The target was a hemerythrin-like domain-containing protein from Hydrogenophaga.

Target sequence: MNPGADEGADGPLVWDDRLDSGVLAIDLQHRVLFQLLQRVASIQPADSGTALDEVLAQLQTYADYHFRYEEAWMLRQQADATTHAQHLRLHSGFVERLSAMKLQLEQGRLTILDLERFLRRWLIGHILEQDMPIIRRVQAQAPAS

Starting minibinder sequence: RLEEVAEKLRRAGFSEDLIDLLQEYSENLEVERDEDGNIITVRLREDDEIVLQFTVNGSRIKFYDAKLSEQ

The predicted pose of the binder on its target:
Amino acid sequence: MNPGADEGADGPLVWDDRLDSGVLAIDLQHRVLFQLLQRVASIQPADSGTALDEVLAQLQTYADYHFRYEEAWMLRQQADATTHAQHLRLHSGFVERLSAMKLQLEQGRLTILDLERFLRRWLIGHILEQDMPIIRRVQAQAPAS
Amino acid sequence: RLEEVAEKLRRAGFSEDLIDLLQEYSENLEVERDEDGNIITVRLREDDEIVLQFTVNGSRIKFYDAKLSEQ
């Protein structure tokens, strides 16, 4: 019924030109996040103990850094306050959701595959539907004033 | 140099897309080696801000929290 807006995320995580914003620092950070997601996807259930914990910690640490960088970048580019606050809430929501899913993994209520699907869907959708429109809007406004 | 870092990154499983981006940033890339040359630390700065920091030890890559100083 719902084919899903995120069908662009089939198979291995592969960089898509639609994800390039033209802001090199942000694009580089998004590519690092993709690399970390690929490492999560490659973890076998038998190896899920220390290796999974380590990769998820790296993902969370780098996502926190990237979100702060992106939020500061948008603020320096004078994105409107409502858009900026909405973005902060989305980023905080992701961090809270990831923490909750890590607990569910520990409890055996979630698989690594379920987690990878969530991370892939959220990250790609967030970049395309939330980050890119704001970045393009900010860039379009910069020379006008 | 950059070519040496790129080769180690490939051996560690870095995607070619990420390696290409690091090469594009090459002027801002700092590479440090331990005494034996086995562990490589890569740090990329932009406008005095760390945008990427990691170590490579054989096939293991460890990403570090970039400078998000709470100062």
């Amino acid at each position: 019924m719902n084919p899903g807006a995120d069908e662009g995320a089939d198979g291995p995580l592969v960089w898509d030109d639609r994800l390039d914003s033209g802001v090199l620092a942000i694009d580089l950070q998004h590519r690092v996040l993709f690399q970390l997601l690929q490492r999560v996807a490659s973890i076998q259930p038998a190896d899920s103990g220390t290796a999974l914990d380590e990769v998820l910690a790296q993902l969370q640490t780098y996502a926190d850094y990237h979100f702060r960088y992106e939020e500061a970048w948008m603020l320096r580019q004078q994105a409107d306050a409502t858009t900026h606050a909405q973005h902060l809430r989305l980023h905080s929501g992701f961090v809270e959701r990831l923490s909750a899913m890590k607990l569910q993994l520990e409890q055996g209520r979630l698989t690594i595959l379920d987690l990878e699907r969530f991370l892939r869907r959220w990250l790609i959708g967030h970049i395309l539907e939330q980050d890119m429109p704001i970045i393009r809007r900010v860039q379009a406004q910069a020379p006008a004033s | 140099r950059l070519e040496e870092v790129a080769e180690k990154l490939r051996r560690a499983g870095f995607s070619e897309d990420l390696i290409d981006l690091l090469q594009e940033y090459s002027e801002n890339l700092e590479v440090e080696r331990d005494e034996d040359g086995n562990i490589i630390t890569v740090r990329l700065r932009e406008d005095d801000e760390i945008v990427l920091q990691f170590t490579v030890n054989g096939s293991r890559i460890k990403f570090y929290d970039a400078k998000l100083s709470e100062q």

All structures and changes in binding described here were computed, and none was checked by experiment.

Design 1 introduced p.Asp48Asn, p.Arg60Val, p.Phe63Glu and p.Leu68Phe into the starting binder, the initial parent, and was predicted to bind worse. It could not be placed reliably on the target. Binder Phe63, in strand 4, had rested on target Val32 and Leu36, so a carboxylate on this nonpolar patch was a plausible cause. The other replaced residues had made little or no contact.

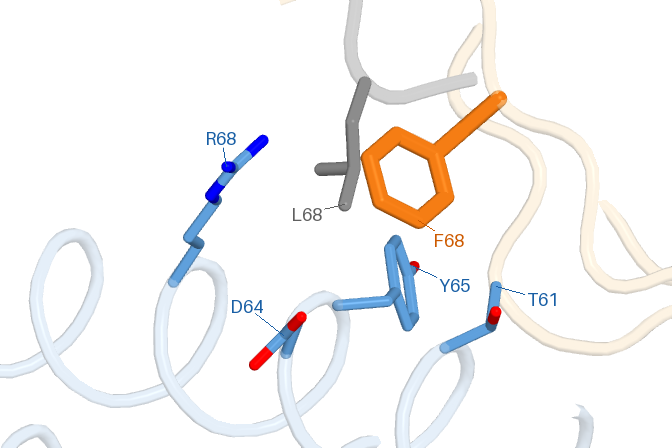
Mutation p.Leu68Phe, laid onto the parent's pose near target Tyr65 and Arg68, with the old side chain gray, the new one orange and target residues blue. The close-ups each come from a single predicted structure, whose polar contacts are dashed; some don't hold up in repeat predictions, and the text doesn't count them.

Design 2 combined p.Glu24Lys, p.Glu49Asp and p.Phe63Leu, and computed binding went down. Again no dependable pose emerged. Leucine may have been too small to replace the binder's Phe63 ring, although shortening binder Glu49, which had lain against target Tyr69, could also have contributed.

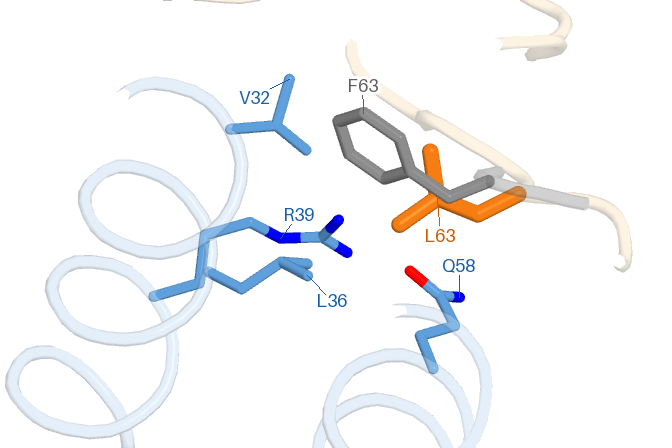
Mutation p.Phe63Leu, laid onto the parent's pose beside target Val32, Leu36, Arg39 and Gln58.

Design 3, with p.Leu18Phe and p.Leu21Tyr in binder helix 2, was predicted to bind far better. Binder Leu18 had only grazed the target, whereas Phe18 packed against target Arg31, Val32 and Gln35. Binder Tyr21 kept the leucine's contacts with target Leu28 and Arg31 and extended to Leu24. The larger rings probably covered this helical face more fully, though their separate contributions were not resolved. This design became the parent.

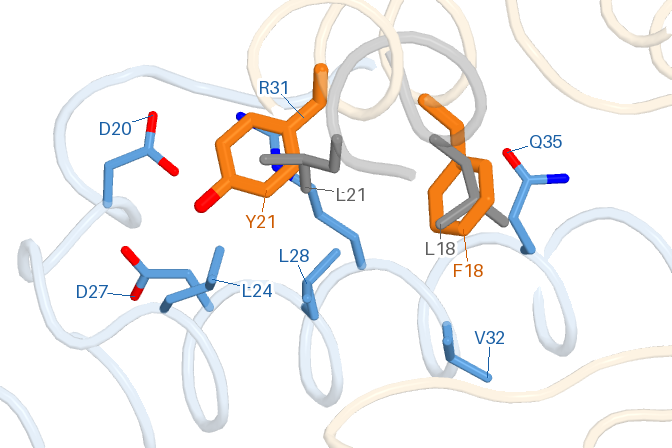
Mutations p.Leu18Phe and p.Leu21Tyr opposite target Leu24, Leu28, Arg31, Val32 and Gln35.

Design 4 carried p.Leu44Phe and p.Leu68Phe and was less likely to bind, by the model. Binder Phe44, in strand 2, reached only the target residues that leucine already had, Leu24 and Leu28. In the binder's C-terminal loop, Phe68 gave up the leucine's packing on target Tyr65 and Arg68. Binder Phe63 also lost target Gln35 and Leu36, so the added bulk appeared to bring no return in this setting.

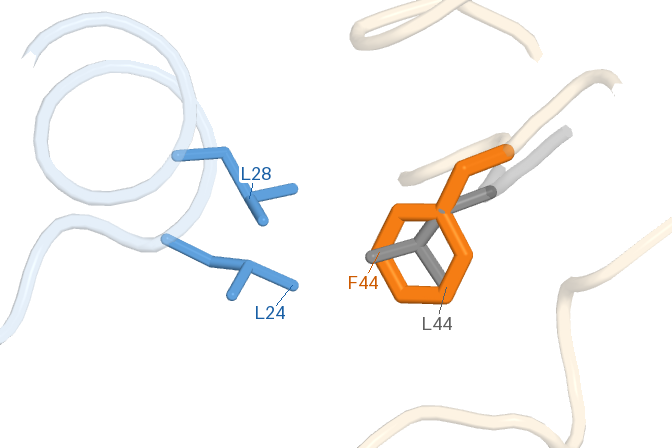
Mutation p.Leu44Phe beside target Leu24 and Leu28.

In design 5, p.Glu46Asp and p.Val51Ala left computed binding about the same. Binder loop residue 46 had only a marginal contact to lose. In strand 3, binder Ala51 no longer packed on target Ala25 but formed a backbone hydrogen bond to target Tyr62. Small gains and losses elsewhere seemed to cancel, and the parent was retained.

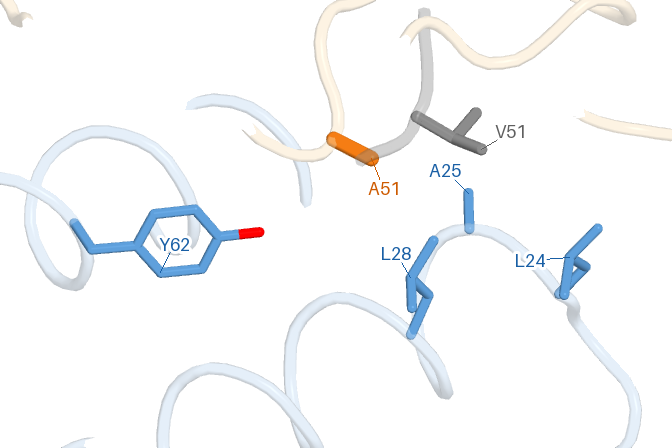
Mutation p.Val51Ala near target Leu24, Ala25, Leu28 and Tyr62.

With p.Ser15Leu and p.Phe18Gln, design 6 was predicted to bind far worse. Its position on the target was uncertain. In the parent, binder Ser15 had made a backbone hydrogen bond to target Gln35, next to the patch covered by binder Phe18. A flexible, polar glutamine probably replaced that ring poorly, and leucine may have disturbed the loop leading into helix 2.

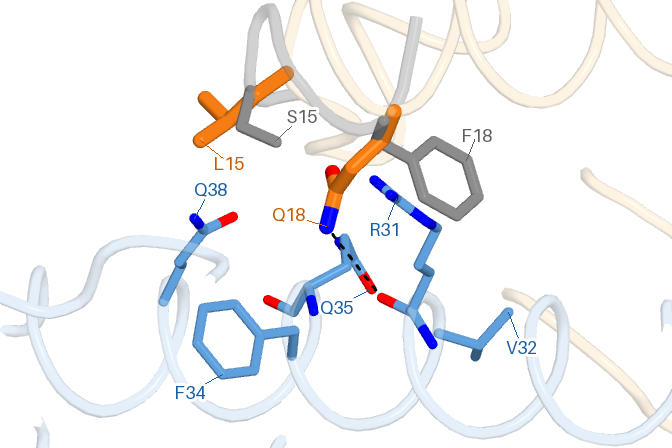
Mutations p.Ser15Leu and p.Phe18Gln near target Arg31, Val32, Phe34, Gln35 and Gln38.

Computed binding went down for design 7, which paired p.Val51Thr with p.Leu68Phe. Binder Thr51 exchanged target Ala25 for Leu28 and made a backbone hydrogen bond to target Tyr65. Binder Phe68 again found no stable partner, and binder Phe63 lost its backbone hydrogen bond to target Gln58. Loosening at this end of the binder may have outweighed the new contacts.

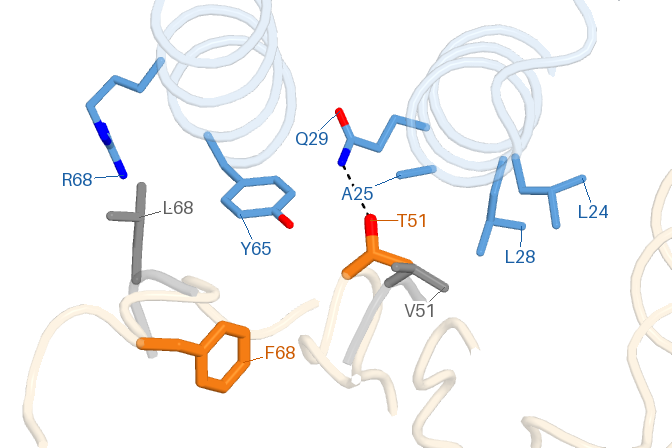
Mutations p.Val51Thr and p.Leu68Phe with target Ala25, Leu28, Tyr65 and Arg68.

Design 8, comprising p.Gly13Asn, p.Val51Thr and p.Tyr64Arg, was predicted to bind worse. Binder Asn13 only brushed target Gln35 and Arg39, and binder Arg64 lost the tyrosine's slight contact with target Tyr62. Binder Thr51 again bonded to target Tyr65 through the backbone but left Ala25, suggesting that a hydroxyl suited that nonpolar spot less well than valine's methyl.

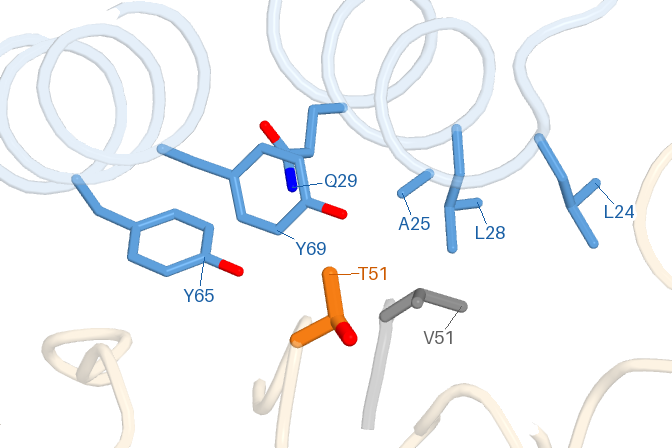
Mutation p.Val51Thr near target Ala25, Leu28, Gln29, Tyr65 and Tyr69.

Design 9 made p.Phe18Pro and p.Tyr64Leu and was far less likely to bind, by the model. No credible complex was obtained. Binder Tyr64 had been peripheral, so proline was the likelier cause: it removed the ring from target Arg31, Val32 and Gln35 and, lacking an amide hydrogen, could have distorted binder helix 2.

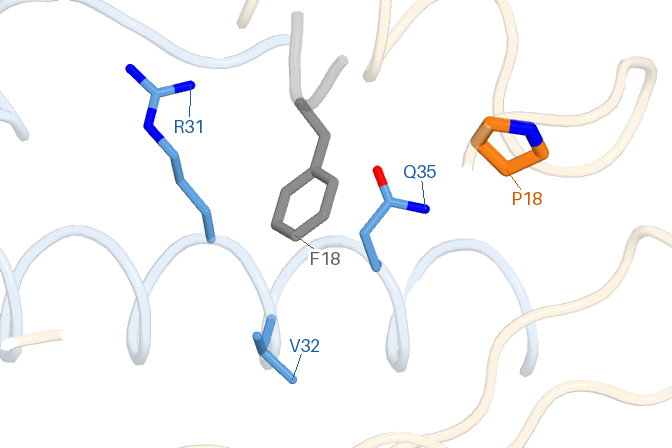
Mutation p.Phe18Pro, laid onto the parent's pose against target Arg31, Val32 and Gln35.

In design 10, p.Glu49Ile, p.Arg60Gln, p.Ile61Met and p.Tyr64Met lowered computed binding. Neutral Gln60 ended the salt bridge between binder Arg60 and target Glu54. Binder Met61 packed on target Arg39 but lacked the isoleucine's backbone hydrogen bond to target Gln58, while binder Ile49 and Met64 offered little or no contact. The polar links lost along strand 4 probably mattered more than the packing gained.

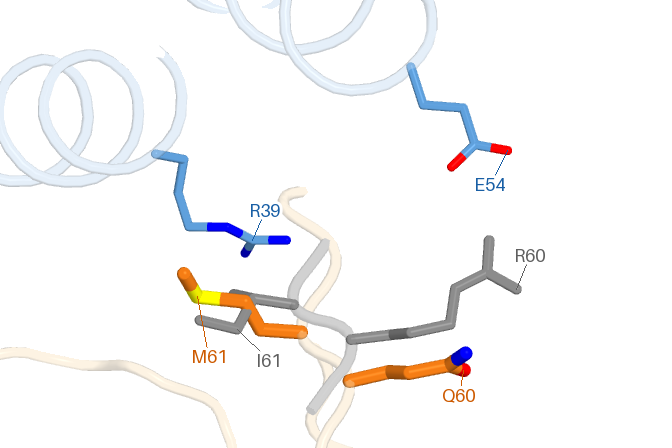
Mutations p.Arg60Gln and p.Ile61Met with target Arg39 and Glu54.

Design 11, bearing p.Phe63Met and p.Lys67Arg, was predicted to bind worse. Binder Phe63 had spanned target Val32, Gln35, Leu36 and Tyr62, with a backbone hydrogen bond to Gln58, whereas Met63 touched only target Tyr62 and Tyr65. Binder Arg67 also brought positive charge close to target Arg68. Both reduced packing and repulsion could have contributed.

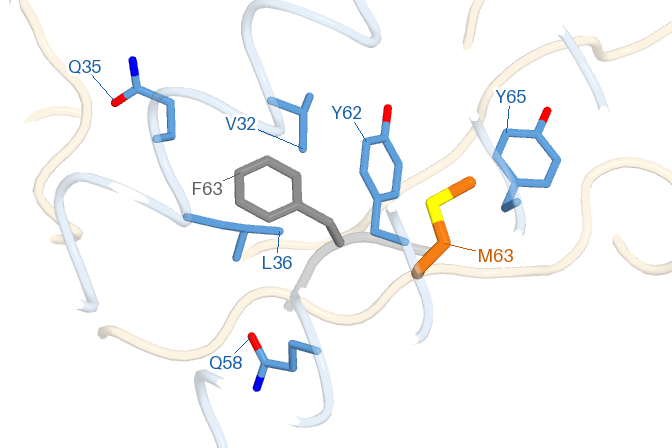
Mutation p.Phe63Met among target Val32, Gln35, Leu36, Gln58, Tyr62 and Tyr65.

Design 12 brought together p.Asp17Glu, p.Leu44Asp, p.Asp47Lys and p.Ile61Trp, and computed binding went up. The longer binder Glu17 stayed on target Trp15 and added a salt bridge to target Arg31. Binder Trp61 kept the backbone bond to target Gln58 and covered Val32, Leu36 and Arg39, as binder Phe63 withdrew from target Val32 and Gln35. These gains apparently outweighed the packing on target Leu24 and Leu28 surrendered by binder Asp44; binder Lys47 merely skimmed target Trp73. All four mutations passed into the new parent.

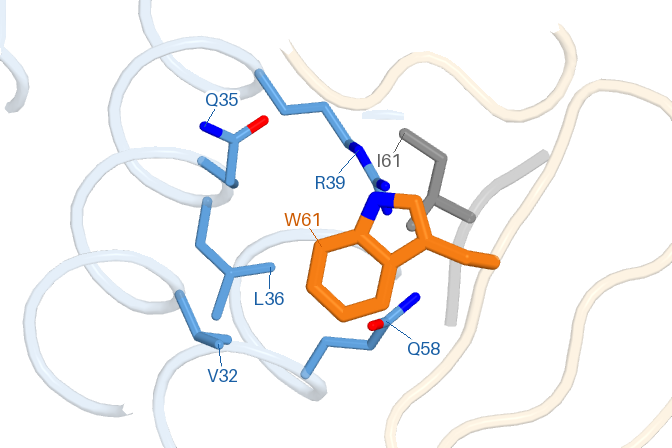
Mutation p.Ile61Trp beside target Val32, Gln35, Leu36, Arg39 and Gln58.

Design 13 contained p.Phe14Leu, p.Glu17Asp, p.Phe18Tyr and p.Tyr21Leu and was predicted to bind far worse. Binder Leu14 largely left target Gln35, Asp17 lost target Trp15 and Arg31, and Leu21 could not make the tyrosine's hydrogen bond to the backbone of target Leu24. Binder Tyr18 preserved the ring's packing and added a hydrogen bond to the backbone of target Leu28, so the three shortened side chains were the likelier explanation.

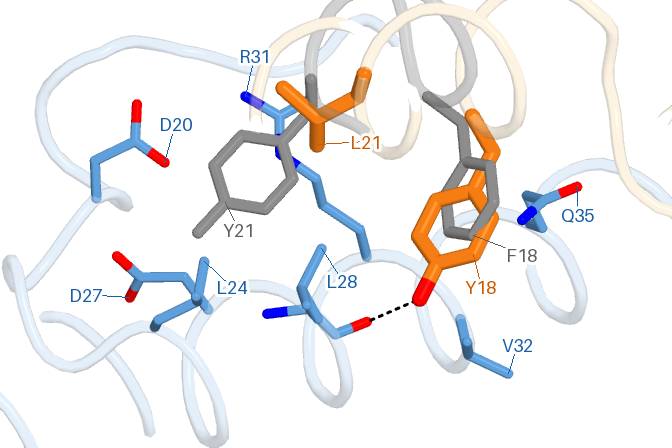
Mutations p.Phe18Tyr and p.Tyr21Leu opposite target Leu24, Leu28, Arg31, Val32 and Gln35.

After p.Val42Asn, p.Val51Tyr and p.Leu52Phe, design 14 was far less likely to bind, by the model. It settled into no trustworthy pose. In the parent, binder Val51 had lain on target Ala25 and Tyr69 with backbone bonds to Gln29 and Tyr65, and binder Leu52 on target Leu28, Val32 and Tyr62. Aromatic rings may have overfilled this close fit, while binder Asn42 put a polar group where valine had met target Leu28.

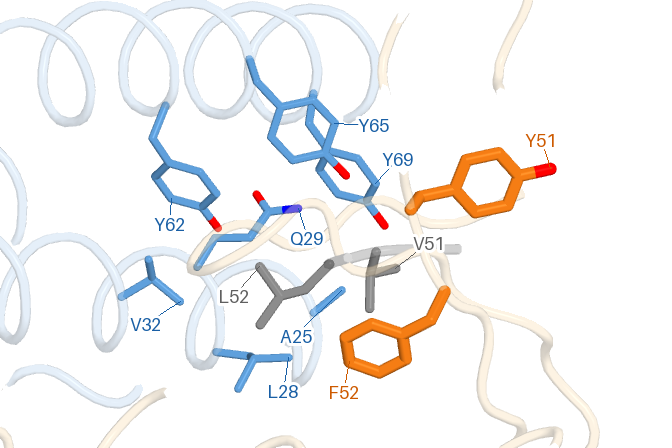
Mutations p.Val51Tyr and p.Leu52Phe, laid onto the parent's pose near target Ala25, Leu28, Val32, Tyr62 and Tyr69.

Computed binding fell in design 15, which carried p.Tyr21Asp, p.Val51Ala and p.Phe63Asn. Binder Asp21 formed a salt bridge with target Arg31 but abandoned Leu24 and Leu28, and binder Glu17 lost its own bridge to that arginine. Binder Ala51 lost target Tyr65 and Tyr69, and binder Asn63 lost target Gln58 and Thr61. Because alanine had been tolerated in design 5, the removal of the aromatic rings seemed more important.

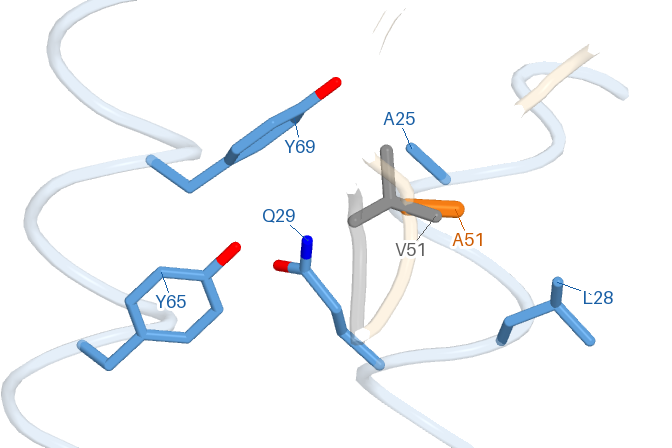
Mutation p.Val51Ala near target Ala25, Gln29, Tyr65 and Tyr69.

Design 16, with p.Phe18Lys, p.Leu29Asn, p.Arg60Tyr and p.Phe63Leu, was predicted to bind far worse. No bound arrangement was well supported. The mutations removed the rings of binder Phe18 and Phe63, the side chain of binder Leu29 that had packed on target Leu24 and Leu28, and the charge paired with target Glu54. Binder Lys18 might also have been repelled by target Arg31.

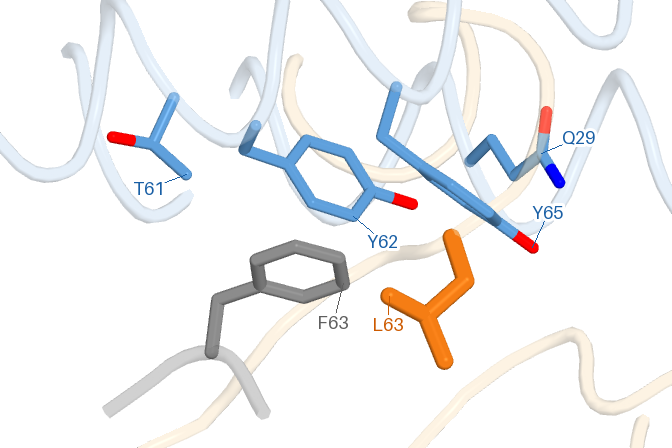
Mutation p.Phe63Leu, laid onto the parent's pose near target Thr61, Tyr62 and Tyr65.

For design 17, p.Glu17Asn, p.Phe18His, p.Lys62Ala and p.Lys67Glu sent computed binding sharply down. The pose was again unresolved. Binder Asn17 lacked the charge to pair with target Arg31, and His18 offered target Leu28 and Val32 a smaller, more polar ring. Truncating binder Lys62 also removed a side chain that had rested on target Gln58, while binder Lys67 had been marginal.

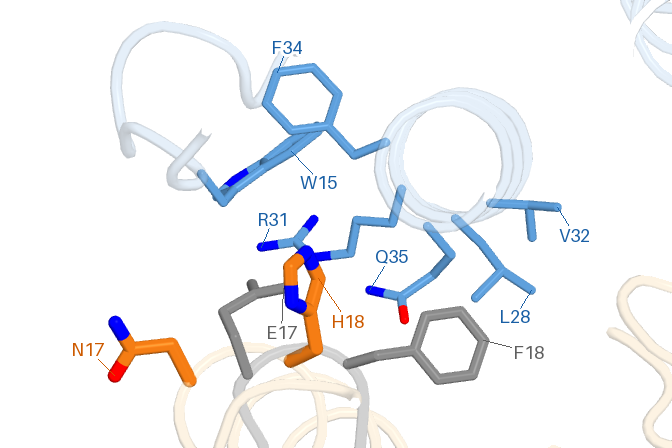
Mutations p.Glu17Asn and p.Phe18His, laid onto the parent's pose near target Trp15, Leu28, Arg31, Val32 and Gln35.

Design 18 consisted of the reversions p.Glu17Asp and p.Trp61Ile and was less likely to bind, by the model. Binder Asp17 kept the salt bridge to target Arg31 but no longer reached Trp15. Binder Ile61 retained target Arg39 and Gln58 but released Val32 and Leu36. Both smaller side chains covered less of the target, and their effects could not be separated.

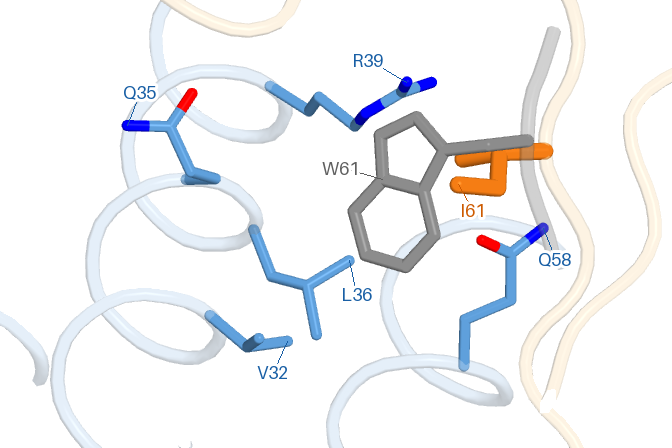
Mutation p.Trp61Ile beside target Val32, Leu36, Arg39 and Gln58.

Design 19 combined p.Asn57Lys, p.Trp61Ile and p.Leu68Phe and was predicted to bind better. Binder Leu68 had no lasting contact in this parent, but Phe68 packed against target Tyr65, Arg68, Tyr69 and Ala72. Binder Ile61 held only target Arg39, which gained backbone hydrogen bonds from binder Ala12 and Ser59, while binder Phe63 lay on target Val32 and Leu36. Binder residue 57 stayed clear of the target. The newly seated Phe68 was a plausible source of the gain, although the contacts did not explain why it had failed to engage in earlier backgrounds. These mutations were kept.

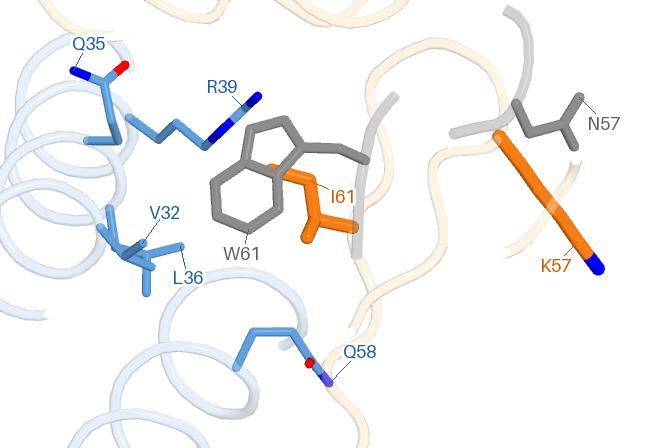
Mutations p.Trp61Ile and p.Asn57Lys, with target Val32, Gln35, Leu36, Arg39 and Gln58.

Design 19 was the best overall and was predicted to bind far better than the starting binder. It differed from the start by p.Asp17Glu, p.Leu18Phe, p.Leu21Tyr, p.Leu44Asp, p.Asp47Lys, p.Asn57Lys and p.Leu68Phe.

Final sequence: RLEEVAEKLRRAGFSEEFIDYLQEYSENLEVERDEDGNIITVRDREKDEIVLQFTVKGSRIKFYDAKFSEQ

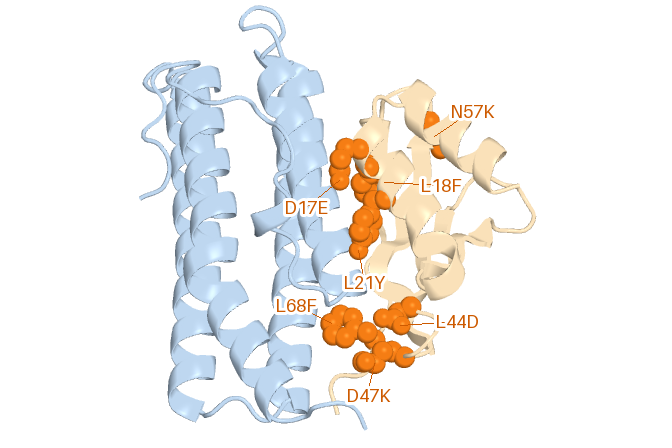
The final complex, with the target pale blue, the binder pale orange and side chains that differ from the start as orange spheres.

Overall, the predictions favored aromatic coverage of the target helix bearing Leu24, Leu28, Arg31, Val32 and Gln35, supplied by binder Phe18 and Tyr21, with Glu17 long enough to reach both target Trp15 and Arg31. They also favored phenylalanine at binder position 63, between target Val32, Leu36 and Tyr62, and compact aliphatic residues at binder positions 29, 42, 51 and 52. Binder position 61 accepted isoleucine or tryptophan against target Arg39, depending on its context. Phenylalanine at binder position 68 appeared useful only where it lay on the target surface from Tyr65 to Ala72.

The predictions disfavored designs with polar residues or proline at binder position 18, any tested replacement of Phe63, or aromatic bulk at positions 51 and 52. The same held for designs that removed binder Arg60, the partner of target Glu54 in the parents, or placed positive charge beside target Arg31 or Arg68. Because mutations were always tested in groups, these preferences remained inferences.